The target was a bacterial transposase IS204/IS1001/IS1096/IS1165 DDE domain-containing protein.

Target sequence, possibly a single domain: MAYIERKNELKRRRHRRWKIRKLRAKLLQCKEPQEAEAILQKIKKLSPLYPLDWLRQQLPPHLRQAPAPTGGAAT

Starting nanobody, numbered sequentially along the chain: QVQLVESGGGLVQAGGSLRLSCAASGSISSVYLMGWYRQAPGKQRELVATITSVGIIYYADSVKGRFTISRDNAKNTVYLQMNSLKPEDTAVYYCRHLVADDDGMYTYWGQGTQVTVSS

Predicted structure:
Amino acid sequence: MAYIERKNELKRRRHRRWKIRKLRAKLLQCKEPQEAEAILQKIKKLSPLYPLDWLRQQLPPHLRQAPAPTGGAAT
Amino acid sequence: QVQLVESGGGLVQAGGSLRLSCAASGSISSVYLMGWYRQAPGKQRELVATITSVGIIYYADSVKGRFTISRDNAKNTVYLQMNSLKPEDTAVYYCRHLVADDDGMYTYWGQGTQVTVSS
């Protein structure tokens, strides 16, 4: 029982990581800040502790509507 | 472990051109974006250009129209073509790779290459 339960848990973790990887790839295709924010919210739903503020700072500036966190907030 | 190696820097007259290259040692199939930053003496490091793994490009206003970023996906190499160089472009230029894998995202920096533009 414990072995099968652990195997199922590992499968769920891999599936969630795969979903986040796909959303991150989709995020790179965005042209507008609203598009990017929608994808970030989907990532937040899958992983509430995902470092979204850091990820936002990694986006090209034209995709960010919120305050410009590149002003030293990431360090 | 990934290492980034810049090349192509040097001394050039104002109005001239240089082409910077940045190659990653090792295979990274999960590169998220690549970019060039620069830092002049006494100034803070600034973003010059980025290119995403799907080809979306950003340029800082100070270089737009003069610099061109490109990449060779097969070689995990990013380039910066710098035309119409000005003395204010003088800086150490750093290559950056943002890598995304299943466990997280990681930043790698090159050692820097000096670009000096004489008037």

Every structure and binding outcome described here came from computation rather than experiment.

Upon p.Tyr58His + p.Asp102Tyr, the complex was predicted to form less readily. In the starting nanobody, Tyr58 of CDR2 lay against the target's Pro60, Pro61 and His62, while Asp102 of CDR3 made a salt bridge with the target's Arg21. Histidine offers a smaller ring, and tyrosine cannot supply the negative charge. The variant had no reliable binding geometry, and either edit could have been responsible.

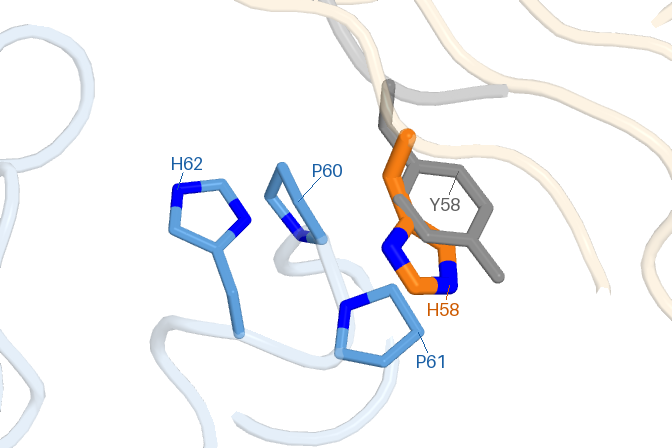
p.Tyr58His beside target Pro60, Pro61 and His62, with the old side chain gray, the new one orange and target residues blue. Throughout, dashed lines are the polar contacts of just the one model drawn; the text counts only contacts that most of the models share.

Judged against the parent sequence, the p.Tyr32Phe + p.Tyr58Asp + p.Ala100Leu variant had a looser predicted hold on the target. Tyr32 of CDR1 had rested on target Arg24 and Leu28 and hydrogen-bonded to the Arg24 backbone, which requires a hydroxyl that phenylalanine lacks. Aspartate put a charge where Tyr58 had covered prolines, and leucine enlarged CDR3 residue 100, which had only grazed Arg24. No dependable arrangement emerged to distinguish these possible costs.

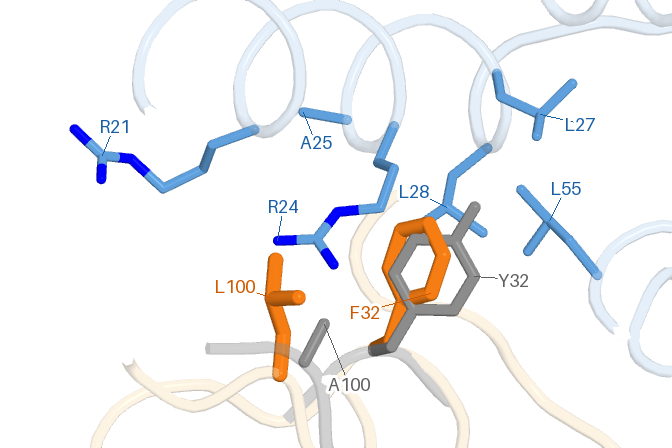
p.Tyr32Phe and p.Ala100Leu overlaid on the parent pose, near target Arg24, Ala25 and Leu28.

The p.Leu33Lys + p.Ile57Leu variant's predicted affinity decreased. Leu33 of CDR1 had merely brushed target Gln58, and Ile57 of CDR2 had no consistent partner, so the old contacts did little to explain why the variant could not be placed with confidence. An added positive charge may have been unwelcome beside so basic a target.

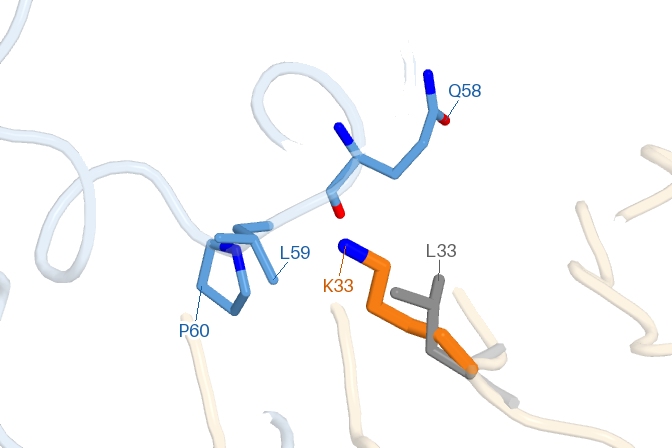
p.Leu33Lys overlaid on the parent pose, near target Gln58, Leu59 and Pro60.

For p.Asp103Arg + p.Gly104Ile + p.Met105Tyr, computed affinity was diminished relative to the parent sequence. Of these CDR3 residues, Met105 had the main role, nestling against target Arg24, Trp54 and Leu55; Gly104 skimmed Arg24, and Asp103 made no lasting contact. The edits reversed a charge, restricted the backbone and replaced a pliable chain with a rigid ring. Any of these might have unsettled the loop, and the binding mode was left uncertain.

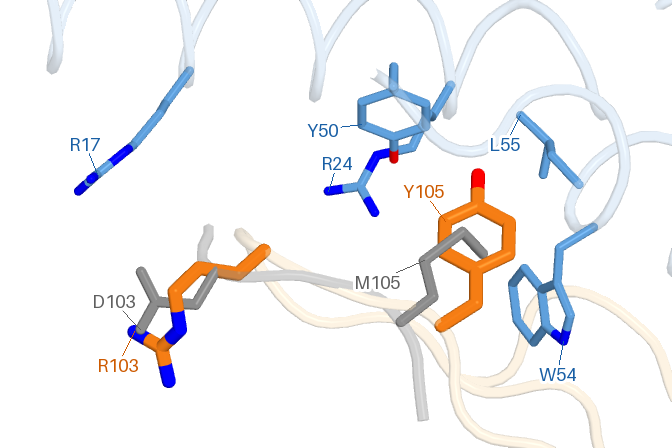
p.Met105Tyr and p.Asp103Arg with target Arg17, Arg24, Tyr50, Trp54 and Leu55.

Against the target, p.Tyr32Glu + p.Ile57Gln + p.Asp102Tyr made for a worse binder in the prediction. Glutamate removed the ring that had met target Leu28, and Tyr102 gave up the salt bridge to target Arg21, while position 57 had no steady contact to lose. No trustworthy complex was obtained, suggesting that a new acid in CDR1 could not make up for these changes.

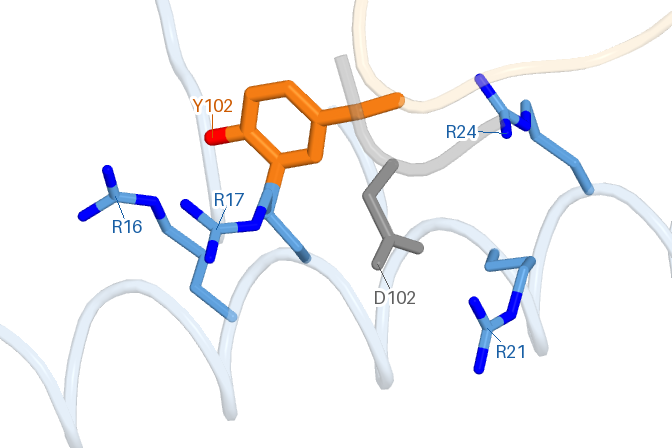
p.Asp102Tyr near target Arg16, Arg17, Arg21 and Arg24.

The complex with the p.Tyr32Phe + p.Leu98Thr + p.Ala100Pro variant was modelled as less tight than that of the parent sequence. Leu98 of CDR3 had leaned on target Trp54 and Gln58, and threonine is shorter and more polar. Proline constrained the same loop, while Phe32 again lacked the hydroxyl. Lost nonpolar contact and an altered loop were both plausible causes, but the variant's position remained unresolved.

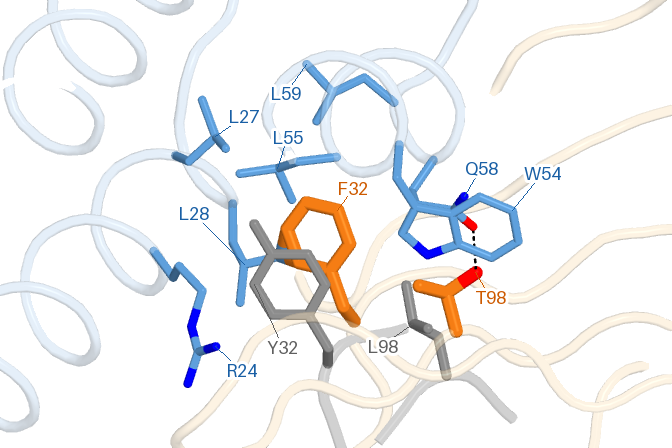
p.Tyr32Phe and p.Leu98Thr with target Arg24, Leu28, Trp54 and Gln58.

Upon p.Val54Gly + p.Tyr58Asp + p.Met105Phe, the modelled complex formed less readily. Glycine removed the CDR2 side chain that had touched target Leu28 and Gln29. Aspartate again replaced the ring over the target's prolines, and phenylalanine kept position 105 nonpolar but changed its shape. Three contacting residues changed together, and without a credible geometry none could be singled out.

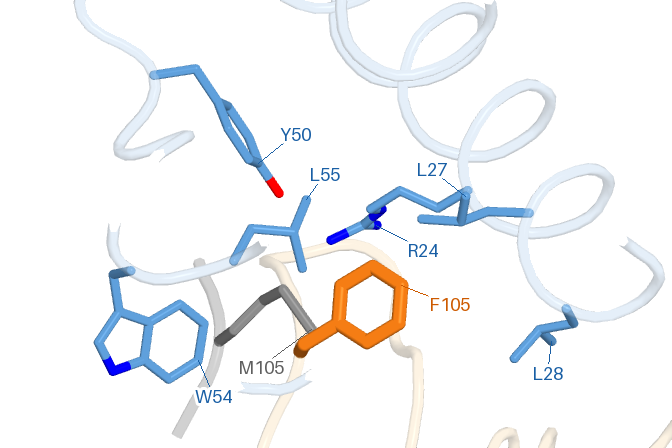
p.Met105Phe among target Arg24, Leu28, Trp54 and Leu55.

Judged against the parent sequence, the p.Tyr32Met + p.Tyr58Trp variant's predicted hold was neither firmer nor looser. Met32 preserved the packing against target Arg24 and Leu28 without the hydrogen bond, so that bond appeared dispensable in this setting. Trp58, despite its size, retained only target Pro61, but the binder's Leu33 now reached Pro60. Nonpolar contact seemed to have been redistributed with little net effect, and the starting sequence remained the parent.

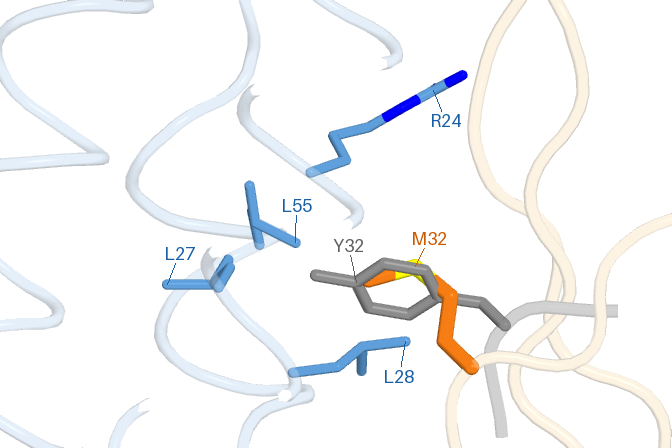
p.Tyr32Met beside target Arg24, Leu27, Leu28 and Leu55.

The p.Tyr32His + p.Tyr58His variant's predicted affinity increased greatly, and it became the parent sequence. Both new side chains made less contact than the tyrosines: His32 only grazed target Leu28 and Gln29, and His58 kept just His62. The nanobody shifted, however, bringing its Val31 onto target Ala25 and Leu28 and its Leu33 onto Pro60. Binder Thr52 left Leu28, Leu98 left Trp54, and Arg96 lost its original hydrogen bond to Gln58.

The smaller rings may have allowed a better overall seating, with aliphatic CDR1 residues covering the target's nonpolar surface. Since p.Tyr58His had also appeared in the first design, its effect probably depended on the accompanying edit, and neither histidine could be credited alone.

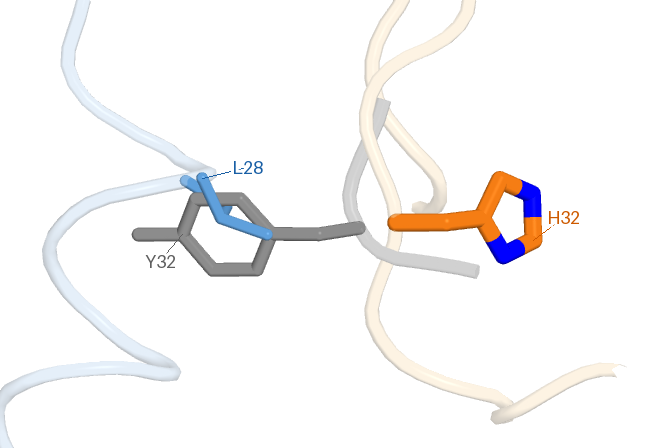
p.Tyr32His near target Leu28, with the earlier binder overlaid on the new pose.

For p.Ile56Glu + p.Asp101Glu, computed affinity was retained at about the level of the parent sequence, which stayed in place. Ile56 of CDR2 had contacted target Gln29 and Lys31; glutamate kept only Lys31, without a salt bridge. Glu101 preserved the hydrogen bond from its backbone to target Arg24, a bond that needs no particular side chain. Elsewhere, binder Arg96 bonded to Gln58 and Met105 reached Arg24, while Thr52 and Ser53 lost their bonds to Gln29 and framework Leu47 left His62. Gains and losses apparently balanced.

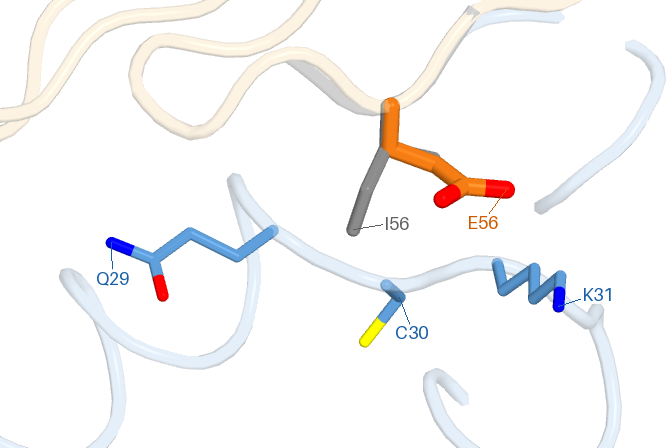
p.Ile56Glu beside target Gln29, Cys30 and Lys31.

Against the target, p.Ile56Ser + p.Gly104Tyr made for a far worse predicted binder. Serine offered little of the hydrocarbon with which Ile56 had met target Gln29 and Lys31. Tyrosine added a large ring where Gly104 passed close to target Arg24, possibly crowding the site or changing the turn of CDR3. No convincing complex was available to test either explanation.

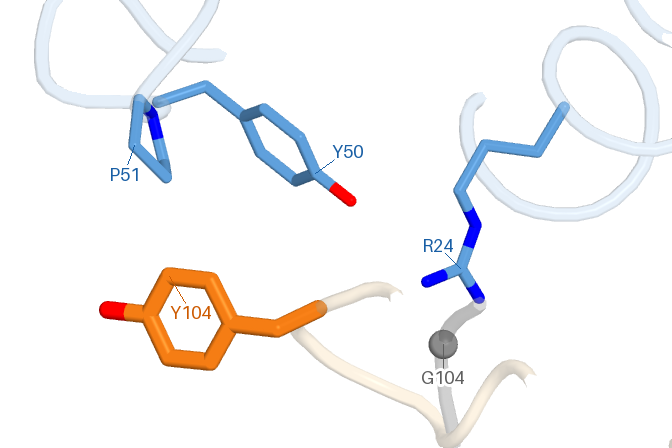
p.Gly104Tyr near target Arg24, Tyr50 and Pro51.

The complex with the p.Leu33Glu + p.Thr52Trp + p.Ser53Ala variant was predicted to be much less tight than that of the parent sequence. Thr52 and Ser53 of CDR2 had both hydrogen-bonded to target Gln29, and the edits removed both hydroxyls while adding a bulky indole. Glutamate put a charge where Leu33 had covered target Pro60. The variant found no well-defined placement, consistent with disruption of either patch.

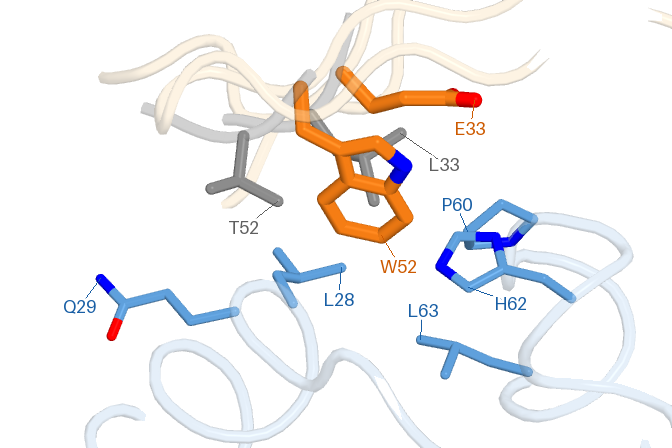
p.Thr52Trp and p.Leu33Glu with target Leu28, Gln29, Pro60 and His62.

Upon p.His32Phe + p.His58Asp + p.Ala100Pro, the complex was expected to form far less readily. These edits replaced both histidines, including the ring that lay against target His62, and stiffened CDR3 where Ala100 now sat against target Arg24 and Leu28. Each new residue had already appeared in weaker designs, always with other edits. The geometry was again uncertain, and the cause could not be narrowed down.

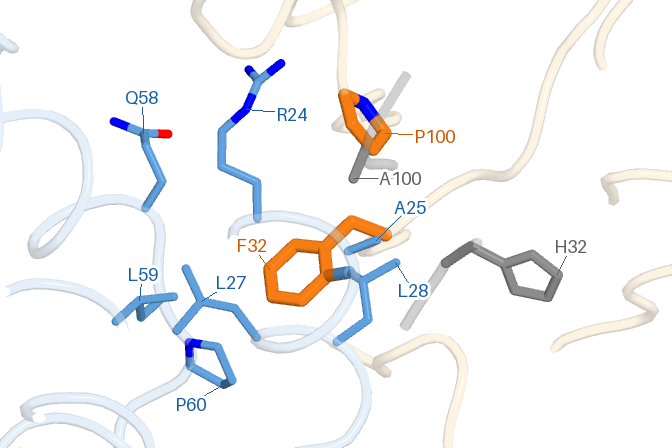
p.His32Phe and p.Ala100Pro with target Arg24, Ala25, Leu28 and Pro60.

Judged against the parent sequence, the p.Thr52Ser + p.Gly104Asp + p.Met105Val variant's modelled hold was much looser. Met105 had extended to target Leu28, Trp54 and Leu55, a nonpolar cluster that the shorter valine might not reach. Serine kept the hydroxyl at position 52 but lost a methyl group near target Gln29, and aspartate reduced backbone freedom at 104. With no secure placement for the variant, these explanations stayed tentative.

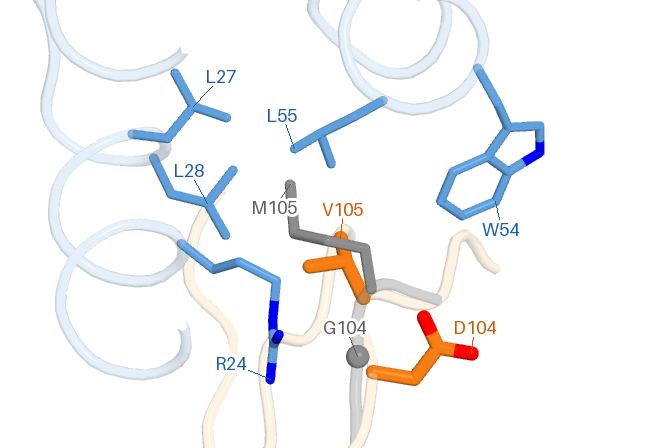
p.Met105Val and p.Gly104Asp overlaid on the parent pose, near target Arg24, Leu28, Trp54 and Leu55.

The p.Val31Ile + p.Thr50Pro variant's predicted affinity decreased sharply. Val31 had fitted against target Ala25 and Leu28, and Thr50, at the start of CDR2, against target Pro60 and His62. Isoleucine added only one carbon, whereas proline removed a backbone hydrogen-bond donor and could have distorted the strand supporting the loop. No reliable complex was found.

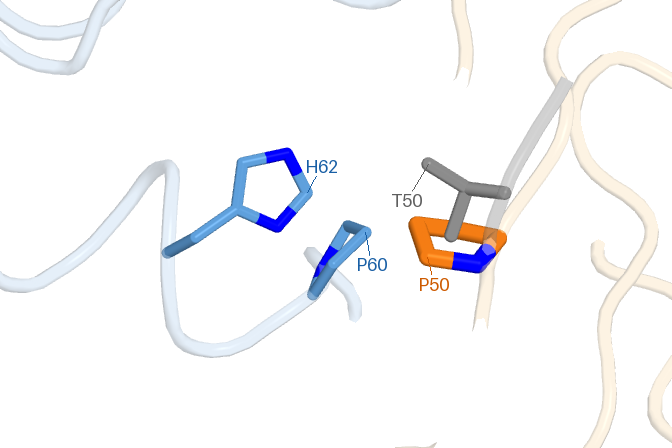
p.Thr50Pro beside target Pro60 and His62.

For p.Val31Ile + p.Gly104Glu, computed affinity was diminished relative to the parent sequence. Ile31 lost steady contact with the target, suggesting that the site at Ala25 and Leu28 suited the smaller valine. Glu104 hydrogen-bonded to target Arg24 through its backbone rather than its acid group, and binder Met105 also reached Arg24. However, binder Ala100 withdrew from Arg24 and Leu28, and Leu47 from His62. The lost packing apparently outweighed the gains.

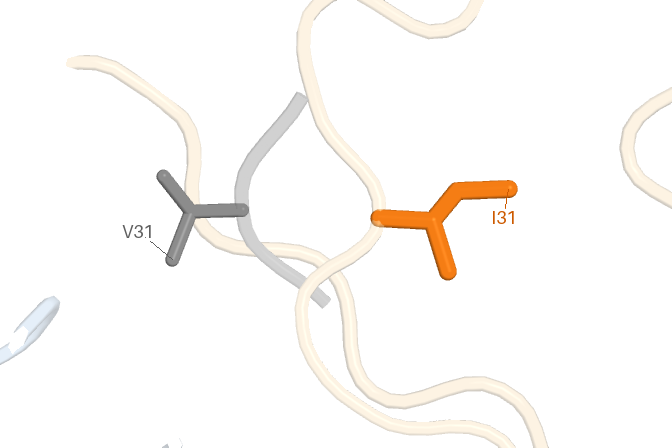
p.Val31Ile, with the earlier binder overlaid on the new pose and no target residue near enough to draw.

Against the target, p.Arg96Ser + p.Asp102Tyr + p.Met105Leu made for a better predicted binder, and all three edits were kept. Ser96 gave up the bond that Arg96 of CDR3 had made to the backbone of target Gln58. Tyr102 lost the packing and salt bridge with target Arg21 but preserved its backbone bond to Arg24. Leu105 exchanged target Trp54 for Arg24, Gln58 and Leu59, kept Leu28 and Leu55, and hydrogen-bonded through its backbone to Gln58.

Binder Val31 also gained target Gln29, framework Tyr37 gained Pro61, and Leu98 moved from Gln58 to Pro60, while Thr50 left Pro60 and Ala100 left Leu28. Leucine's broader fit was a plausible source of the improvement, although no design isolated it. The Arg21 salt bridge was evidently not essential in this setting.

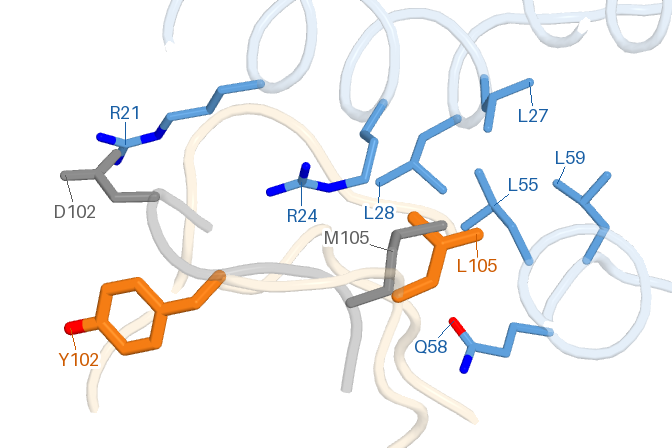
p.Met105Leu and p.Asp102Tyr with target Arg21, Arg24, Leu28, Leu55, Gln58 and Leu59.

The best design overall therefore carried p.Tyr32His + p.Tyr58His + p.Arg96Ser + p.Asp102Tyr + p.Met105Leu. It had a confidently modelled interface and was predicted to bind far better than the starting nanobody.

Final sequence: QVQLVESGGGLVQAGGSLRLSCAASGSISSVHLMGWYRQAPGKQRELVATITSVGIIHYADSVKGRFTISRDNAKNTVYLQMNSLKPEDTAVYYCSHLVADYDGLYTYWGQGTQVTVSS

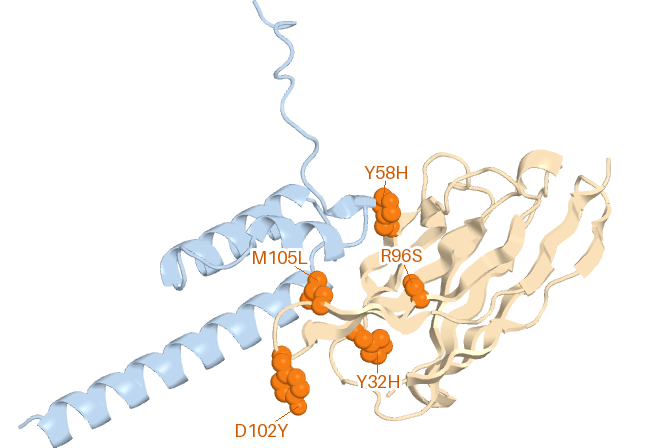
The final complex, with the target pale blue, the binder pale orange and side chains that differ from the start as orange spheres.

The predictions favored a binder that covered the target's Leu28 and its stretch from Leu55 to His62 with medium-sized aliphatic side chains. Val31 sat on Ala25, Leu28 and Gln29, Leu33 on Pro60, Leu98 across Leu28 and Pro60, and Leu105 among Arg24, Leu28, Leu55, Gln58 and Leu59. Binder Tyr37, Leu47, Thr50 and His58 together met target Pro61 and His62, and Ile56 met Lys31. Histidines at binder positions 32 and 58 were favored as a pair.

Although the target was rich in basic residues, the favored polar contacts came from the CDR3 backbone. Binder residues 101, 102 and 104 bonded to target Arg24, residue 103 to Tyr50 and residue 105 to Gln58, and no design with an added acid was predicted to improve binding.

The predictions argued against charge at binder position 33, aspartate at 58, isoleucine at 31, phenylalanine at 32, proline at 50 or 100, replacement of Gly104, and aromatic residues or valine at 105. Each was tried only alongside other edits, so these cautions applied most firmly to the combinations tested.